Mutating a minibinder against a bacterial PDZ domain-containing protein

Target, a bacterial PDZ domain-containing protein: MQILIYKTDLSVDRAPGWLAPTAPVRLRLEADGSVGAYADRPAGLFGLRPGGPVRIGALTGQARDLLAPALETGAALRVRVVELVPTQLAPDGRARIAVSVWGDPDRLRRLSPLLETLPPSEAEK

Starting binder: NEEEEEARSRSLAIIKFLIENSLDGLRDIARKSKNPELVRSARRIIRSVKKIVEKNPDDYEILKPLLKTLVEKFFEALEDFEEELQQ

Modelled complex:
């Protein structure tokens, strides 16, 4: 595996207190076309509260556009939290979650058909 | 036509996004590494890439191969930095 995206911000839904740097994240292409990001809440002490996936935010913009084809084809991605700023520490009062995305470089070439298959400009015709 | 222009604009935006993403990684290495050769190399790559992007901000034929080279150089630097951290 190789880095595809070194660091990109989520559009944050929530930054739970149990979330920490290095935490694994799962990406899911949602029915509305967004790319949702999910982290696993740990189980409570002695298993008294079950853990489970929690949607912490979404990828937007160019990061979403780059990764959506990979998710459609089921390509393996490794995603980890790399930066986390809680609301109280953020200059604008908004929590920050940034992730790294790792994948197969051969898949990157295929995942960017917009880069490889775009028609030439009208001047090139 | 409007569809072709939007598609080219999106591709160029993705290339620029990935260039800046790799530069962010090199900036982090340059700030954190204790190896002066690695810091100097990262800074040189950052300066060189920024000049090319500034001179050619919409040139797909220049920026796409630049991105390929930059990603290779960034990956080499990142591997060296990760080895440094394990020592």
């Amino acid at each position: 595996m190789q880095i595809l995206i070194y660091k990109t911000d989520l559009s944050v839904d929530r930054a739970p207190g149990w979330l920490a740097p290095t935490a694994p994240v799962r990406l899911r292409l949602e029915a509305d076309g967004s790319v949702g990001a999910y982290a696993d809440r740990p189980a409570g002490l002695f298993g008294l509260r079950p853990g489970g996936p929690v949607r912490i935010g979404a990828l937007t913009g160019q990061a979403r556009d780059l990764l959506a084809p990979a998710l459609e084809t089921g390509a393996a991605l490794r995603v980890r939290v790399v930066e986390l700023v809680p609301t109280q520490l953020a200059p604008d009062g908004r929590a920050r979650i940034a992730v790294s995305v790792w994948g197969d470089p051969d898949r990157l070439r295929r995942l960017s058909p917009l880069l490889e298959t775009l028609p030439p400009s009208e001047a090139e015709k | 036509n409007e569809e072709e222009e939007e598609a080219r604009s999106r591709s160029l935006a993705i290339i620029k996004f990935l260039i800046e993403n790799s530069l962010d990684g090199l900036r982090d290495i340059a700030r954190k590494s204790k190896n002066p050769e690695l810091v100097r190399s990262a800074r040189r790559i950052i300066r060189s890439v920024k000049k090319i992007v500034e001179k050619n901000p919409d040139d797909y034929e220049i920026l796409k191969p630049l991105l390929k080279t930059l990603v290779e150089k960034f990956f080499e630097a990142l591997e060296d930095f990760e080895e440094e951290l394990q020592q």

All structures here, and all verdicts on whether binding rises, falls or holds steady, are computed rather than measured.

Step 1. Is the binder worse after Glu4→Lys and Ala13→Trp than the running best, which for now is the starting design?

Result: Yes, it is predicted to bind far worse. Both sites are in the binder's helix 1, and position 4 makes no lasting target contact before or after. Ala13 rests against target Gln62, while Trp also reaches target Gly61. The large ring may crowd this spot, though the charge reversal could also contribute.

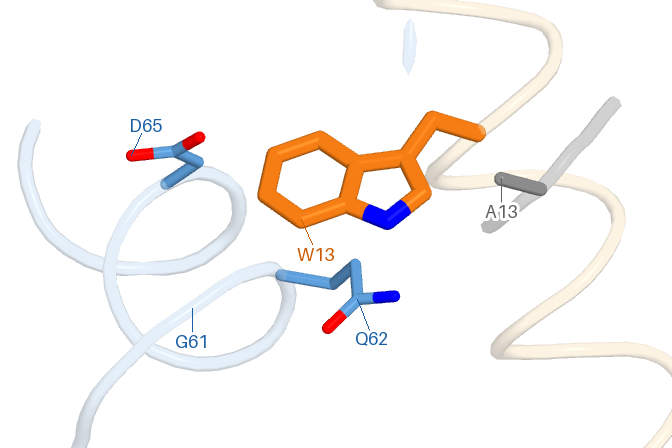
Ala13→Trp beside target Gly61, Gln62 and Asp65, with the old side chain gray, the new one orange and target residues blue. Only one of the repeated predictions is pictured each time, with dashes for its possible hydrogen bonds; only those that persist from model to model count as bonds in the text.

Step 2. Is Glu4→Ala with Tyr60→Leu an upgrade over the running best?

Result: No, it's a predicted sideways move, and is not kept. Position 4 stays clear of the target. Tyr60, in helix 3, only grazes target Glu116, so Leu probably gives up little by losing that contact.

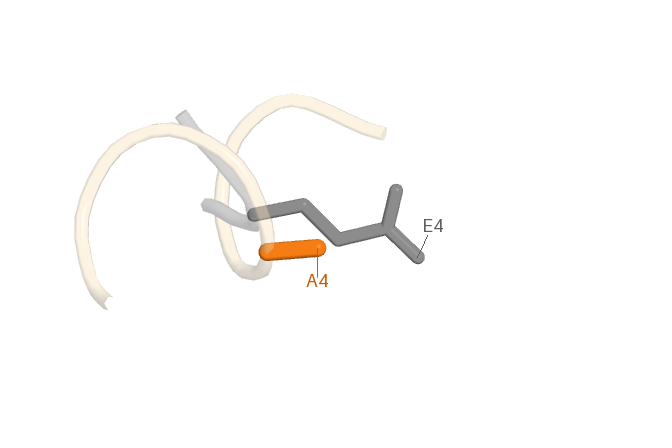
Glu4→Ala, with the old binder laid onto the new pose and no target residue near enough to draw.

Step 3. Evaluate Ile15→Val with Phe17→Ile: better binder, worse binder, or equivalent?

Result: A far worse binder in the prediction, with no reliable bound structure. In helix 1, Ile15 has no stable target contact, but Phe17 lies against target Ile5, Gln62 and Ala63. A shorter, branched side chain probably cannot cover the same surface as the flat ring.

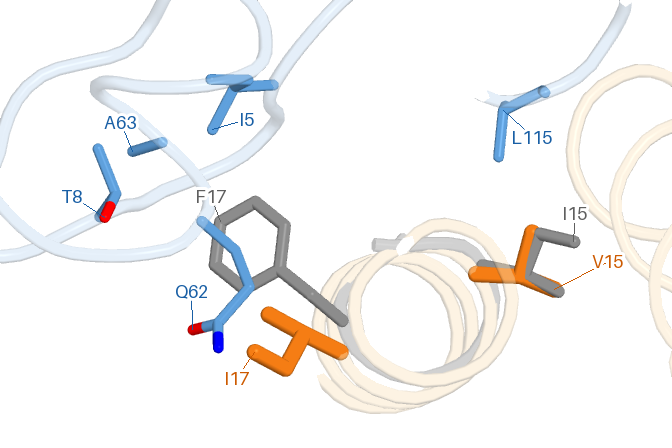
Phe17→Ile and Ile15→Val, laid onto the earlier pose, with target Ile5, Gln62, Ala63 and Leu115.

Step 4. Do Ile14→Val and Leu18→Glu tend to improve or spoil binding?

Result: They are predicted to spoil it badly, leaving the binder's placement uncertain. Ile14 nestles among target Gln62, Asp65, Leu66 and Leu114, and Leu18, one turn along, also meets that Leu66. Trimming one side chain and charging the other likely undermines a shared hydrophobic patch.

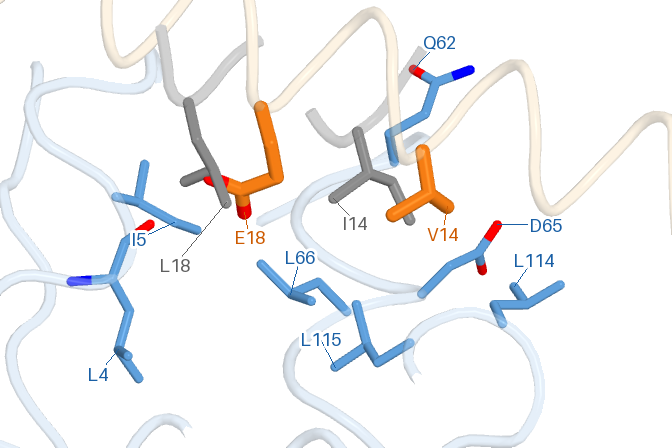
Ile14→Val and Leu18→Glu with target Gln62, Asp65, Leu66 and Leu114.

Step 5. Is the binder worse after Phe17→His and Lys64→Gly than the running best?

Result: Yes, predicted binding is far worse, and no convincing complex emerges. His puts a smaller, more polar ring where Phe17 meets target Ile5 and Ala63. Gly removes the salt bridge from Lys64 to target Glu116 and may loosen helix 3. Either could be responsible.

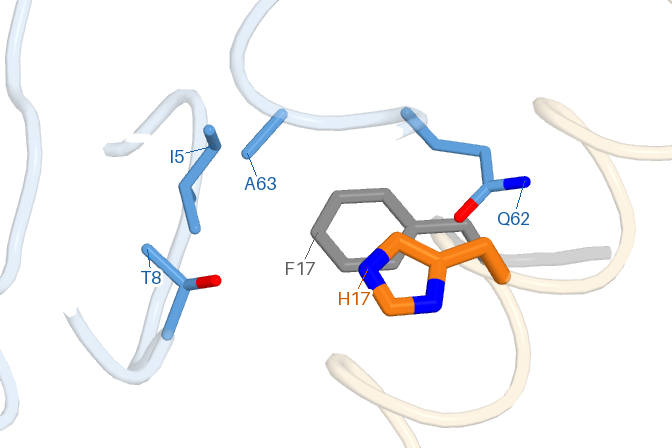
Phe17→His, laid onto the earlier pose, with target Ile5, Gln62 and Ala63.

Step 6. Is Arg10→Gln with Phe74→Val an upgrade over the running best?

Result: No, it's a large predicted downgrade, without a dependable binding position. Arg10, in helix 1, has no regular target partner, whereas Phe74, in helix 3, leans on Tyr6 in a target strand. Losing that contact between aromatic rings is the likelier cause.

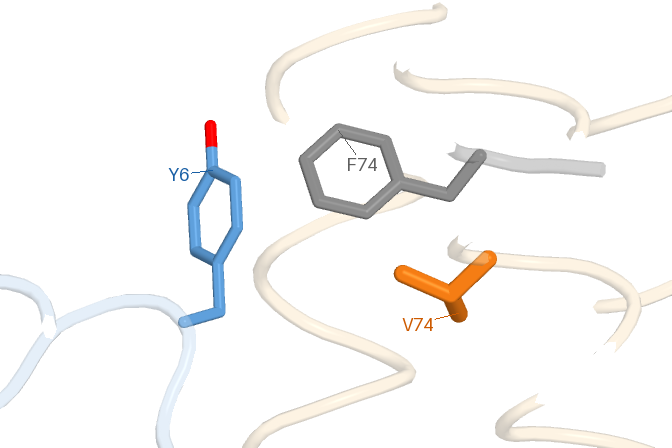
Phe74→Val beside target Tyr6.

Step 7. Evaluate Phe17→Tyr with Phe74→Trp: better, worse, or equivalent?

Result: A far worse binder by prediction, and one that cannot be placed with confidence. Both sites stay aromatic, but Tyr adds a hydroxyl near target Ile5 and Ala63, and Trp adds bulk near target Tyr6. At least one site seems to need the particular shape of Phe.

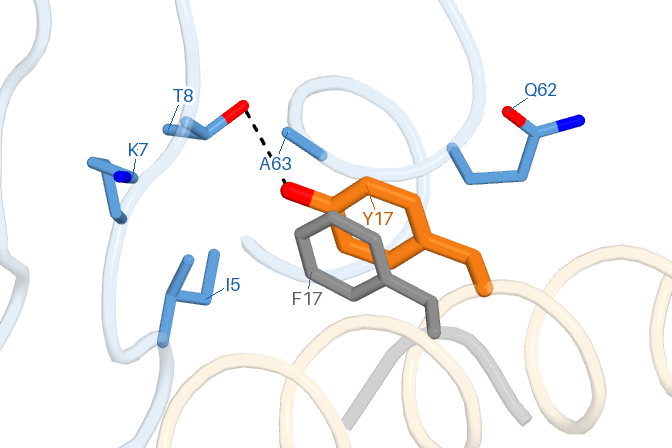
Phe17→Tyr with target Ile5, Lys7, Thr8, Gln62 and Ala63.

Step 8. Do Leu18→Ser and Asp28→Glu tend to improve or spoil binding?

Result: They are expected to spoil it severely, and the bound arrangement becomes unclear. Ser is small and polar, a poor substitute against target Leu66. Asp28, in helix 1, hydrogen-bonds to target Tyr6 and forms a salt bridge with target Lys7. Glu keeps the charge, but its extra length may misplace it, with the like-charged target Glu83 nearby.

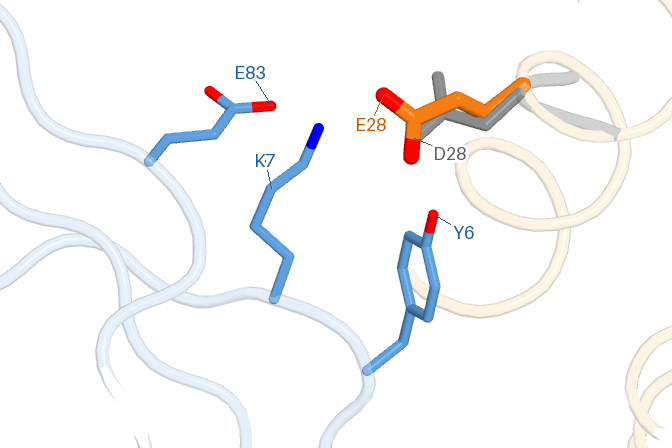
Asp28→Glu, laid onto the earlier pose, with target Tyr6, Lys7 and Glu83.

Step 9. Is the binder worse after Asn35→Asp and Val71→Asn than the running best?

Result: No, it is predicted to bind better, and becomes the running best. Position 35, in a loop, stays off the target. In helix 3, Val71 has no consistent contact, but Asn hydrogen-bonds to the backbone of target Thr117. This bond, which a Val side chain cannot make, plausibly explains the gain.

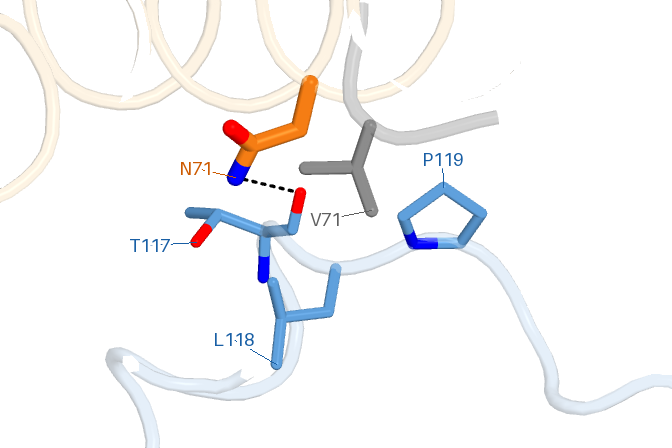
Val71→Asn with target Thr117, Leu118 and Pro119.

Step 10. Is Asp24→Asn with Phe75→Gln an upgrade over the running best?

Result: Yes, it's a predicted upgrade, and both mutations carry forward. Position 24, in helix 1, merely brushes target Tyr6 either way. Phe75 contacts target Gln2 and Pro119, while Gln keeps only the first, a polar partner suited to its amide.

Elsewhere, binder Asn71 gains a second hydrogen bond to target Thr117, Glu72 meets target Pro119 and Phe74 reaches target Ile3. Binder Asp28 also no longer sits close to target Glu83. Shedding the ring may let helix 3 settle more snugly, though neither mutation is tested alone.

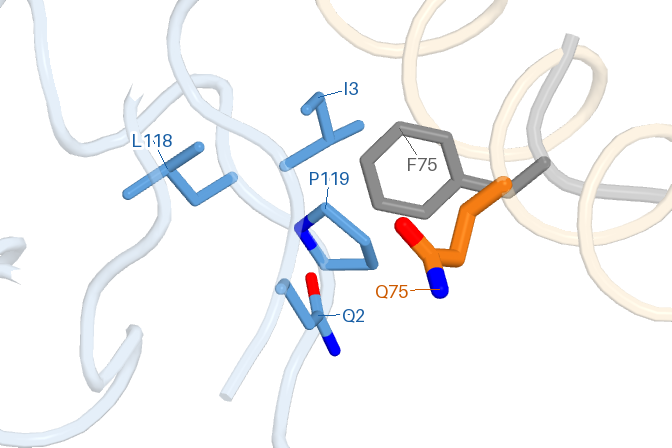
Phe75→Gln with target Gln2, Ile3, Leu118 and Pro119.

Step 11. Evaluate Asn21→Arg with Asn71→Thr: better, worse, or equivalent?

Result: A far worse binder in the computation, which finds no credible complex. Asn21, in helix 1, hydrogen-bonds to the backbone of target Tyr6 and Lys7, and Asn71 bonds to target Thr117. Such bonds demand precise reach, so Arg is probably too long, Thr too short, or both.

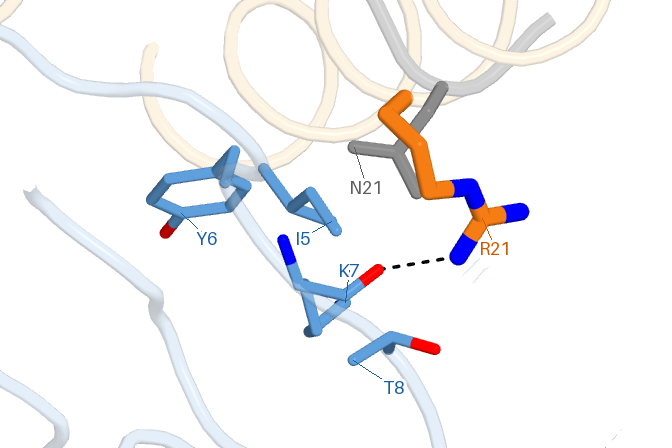
Asn21→Arg with target Ile5, Tyr6, Lys7 and Thr8.

Step 12. Do Phe17→Met and Leu18→Gln tend to improve or spoil binding?

Result: They are predicted to spoil it heavily, with no trustworthy placement. Met lacks the rigid face that Phe17 offers target Ile5, and Gln brings an amide to target Leu66. Like Glu and Ser before it, Gln is probably too polar for position 18.

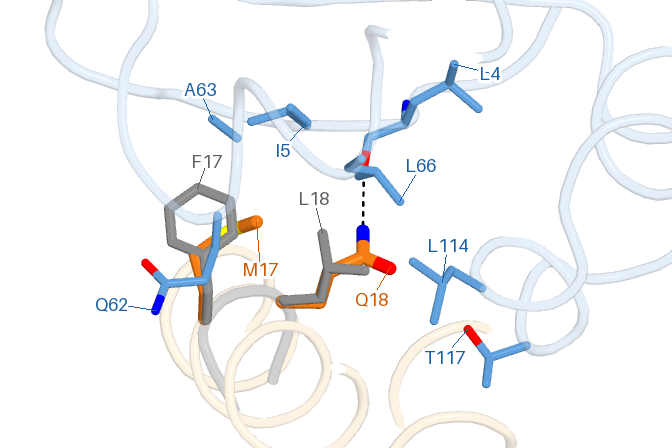
Phe17→Met and Leu18→Gln with target Ile5, Gln62, Ala63 and Leu66.

Step 13. Is the binder worse after Phe17→His and Asn71→Asp than the running best?

Result: Yes, it is expected to bind far worse, and its position is unresolved. His17 is again part of a loss, this time with Lys64 intact. Asp matches Asn71 in size but cannot ordinarily donate a hydrogen bond, which may matter at target Thr117.

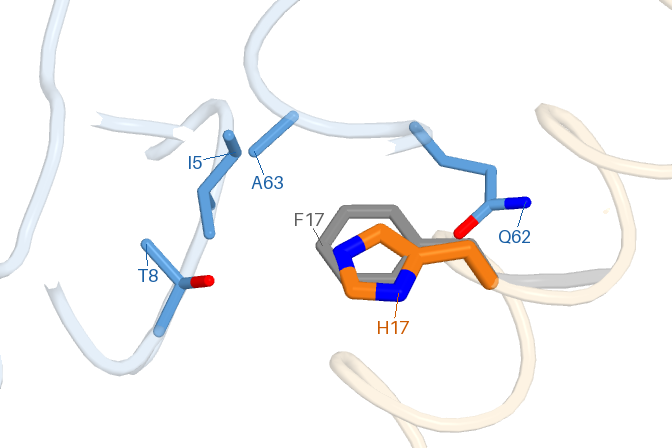
Phe17→His, laid onto the earlier pose, with target Ile5, Thr8, Gln62 and Ala63.

Step 14. Is Ala13→Pro with Glu82→Leu an upgrade over the running best?

Result: Yes, it's an upgrade by prediction, and becomes the running best. Late in helix 3, Glu82 only skims target Trp102, whereas Leu presses against it. A hydrophobic side chain on that broad ring is the likelier source of the gain. Pro13, like Ala here, hardly reaches target Gln62. Proline usually strains a helix, and the contacts reveal no benefit from it.

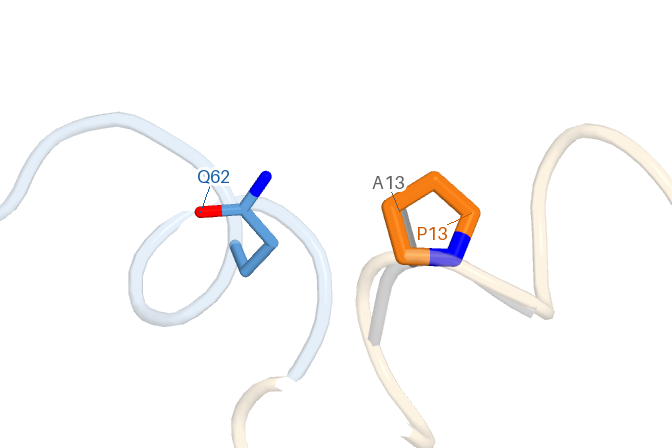
Ala13→Pro beside target Gln62.

Step 15. Evaluate Ser11→Leu with Glu72→Arg: better, worse, or equivalent?

Result: Equivalent in predicted binding, so the running best stays. In helix 1, Leu11 keeps the contact of Ser with target Leu114 and adds target Pro113, while Arg72 largely loses the contact of Glu with target Pro119. The effects may cancel, or both may be small.

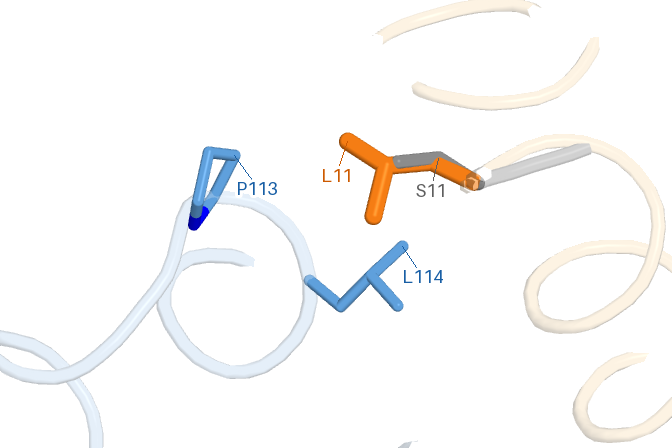
Ser11→Leu with target Pro113 and Leu114.

Step 16. Do Phe17→Met and Leu67→Met tend to improve or spoil binding?

Result: They are predicted to spoil it greatly, and no well-defined complex results. Leu67, in helix 3, rests on target Thr117, where a more flexible Met may fit less well. Met17 now appears in a large loss even with Leu18 intact, again suggesting that the Phe ring matters.

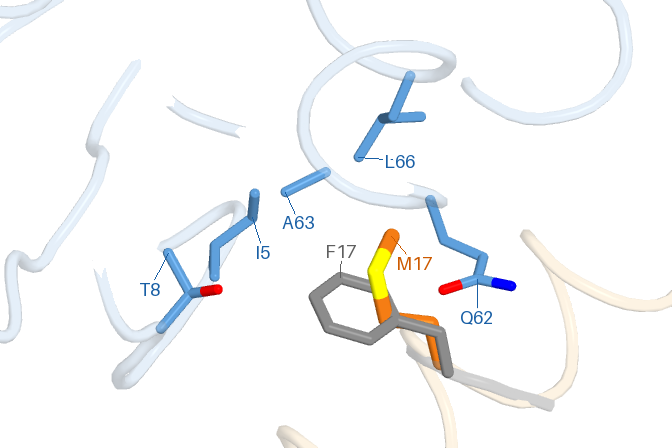
Phe17→Met, laid onto the earlier pose, with target Ile5, Gln62, Ala63 and Leu66.

Step 17. Is the binder worse after Asp28→Thr and Leu82→Phe than the running best?

Result: Yes, it is predicted to bind worse. Thr28 keeps the hydrogen bond to target Tyr6 but loses the packing against it and, being neutral, the salt bridge to target Lys7. Phe82 still lies on target Trp102, so position 28 is the stronger suspect.

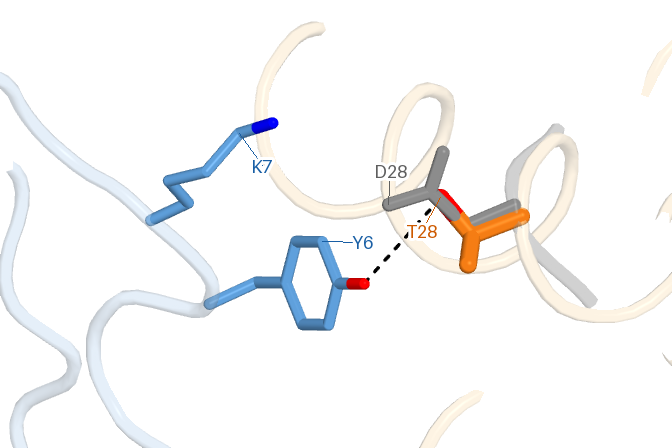
Asp28→Thr with target Tyr6 and Lys7.

Step 18. Is Lys68→Arg with Glu76→Lys an upgrade over the running best?

Result: No, the prediction is a sideways move, and neither is kept. In helix 3, Arg68 lies against target Thr117 as Lys does, with the same charge and a similarly long chain. Position 76 engages the target with neither charge.

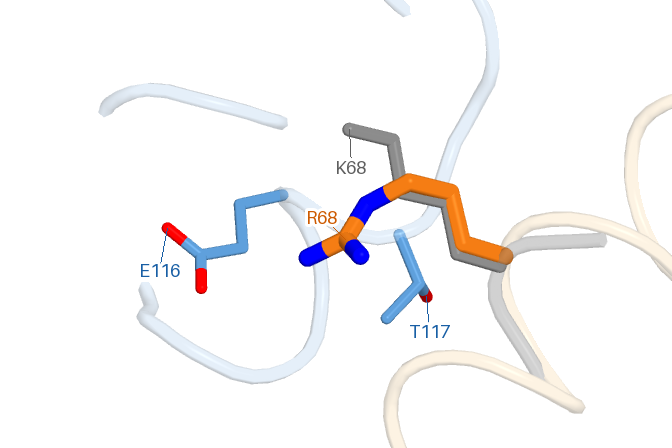
Lys68→Arg with target Glu116 and Thr117.

Step 19. Evaluate Ser9→Ala with Lys32→Leu: better, worse, or equivalent?

Result: Equivalent as modelled, so the running best is unchanged. Neither helix 1 position holds a target contact before or after, which probably explains the indifference.

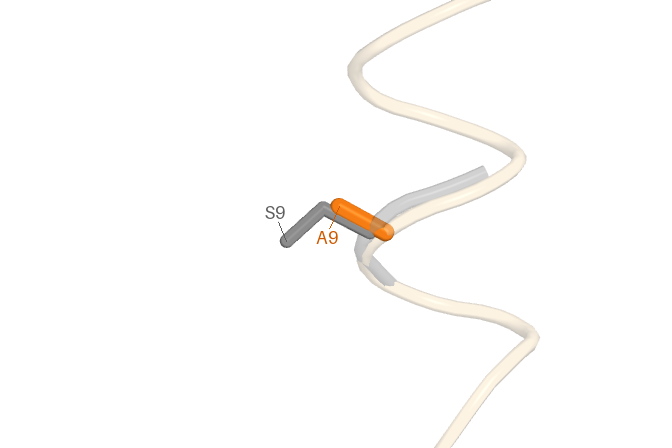
Ser9→Ala, with no target residue near enough to draw.

The overall best is the design from step 14, carrying Ala13→Pro, Asp24→Asn, Asn35→Asp, Val71→Asn, Phe75→Gln and Glu82→Leu. It is predicted to bind far better than the start, with a confidently modelled interface.

Final binder: NEEEEEARSRSLPIIKFLIENSLNGLRDIARKSKDPELVRSARRIIRSVKKIVEKNPDDYEILKPLLKTLNEKFQEALEDFLEELQQ

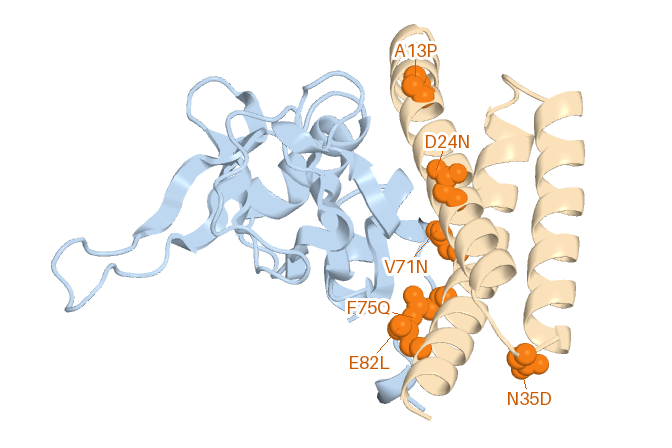
The whole final complex, with the target pale blue, the binder pale orange and side chains that differ from the start as orange spheres.

Because mutations come in pairs, each position's preference is an inference. In helix 1, the predictions favor hydrophobic Ile14 and Leu18 against target Leu66, and Phe17 against target Ile5, Gln62 and Ala63. They also favor short polar side chains along the target's strand: Asn21 for the backbone of target Tyr6 and Lys7, and acidic Asp28 for their side chains.

In helix 3, they favor Leu67 and the amide of Asn71 at target Thr117, and Phe74 against target Ile3 and Tyr6. Gln75 suits target Gln2 and, in the final model, hydrogen-bonds to the backbone of target Ile3. Hydrophobic Leu78 and Leu82 cover target Trp102.

The predictions argue against replacing Phe17, making position 18 polar, resizing Phe74, putting a bulky ring at 13, or altering the reach or charge of binder residues 21, 28 and 71. Changes away from the target, as at binder positions 9, 32 and 76, appear to offer little.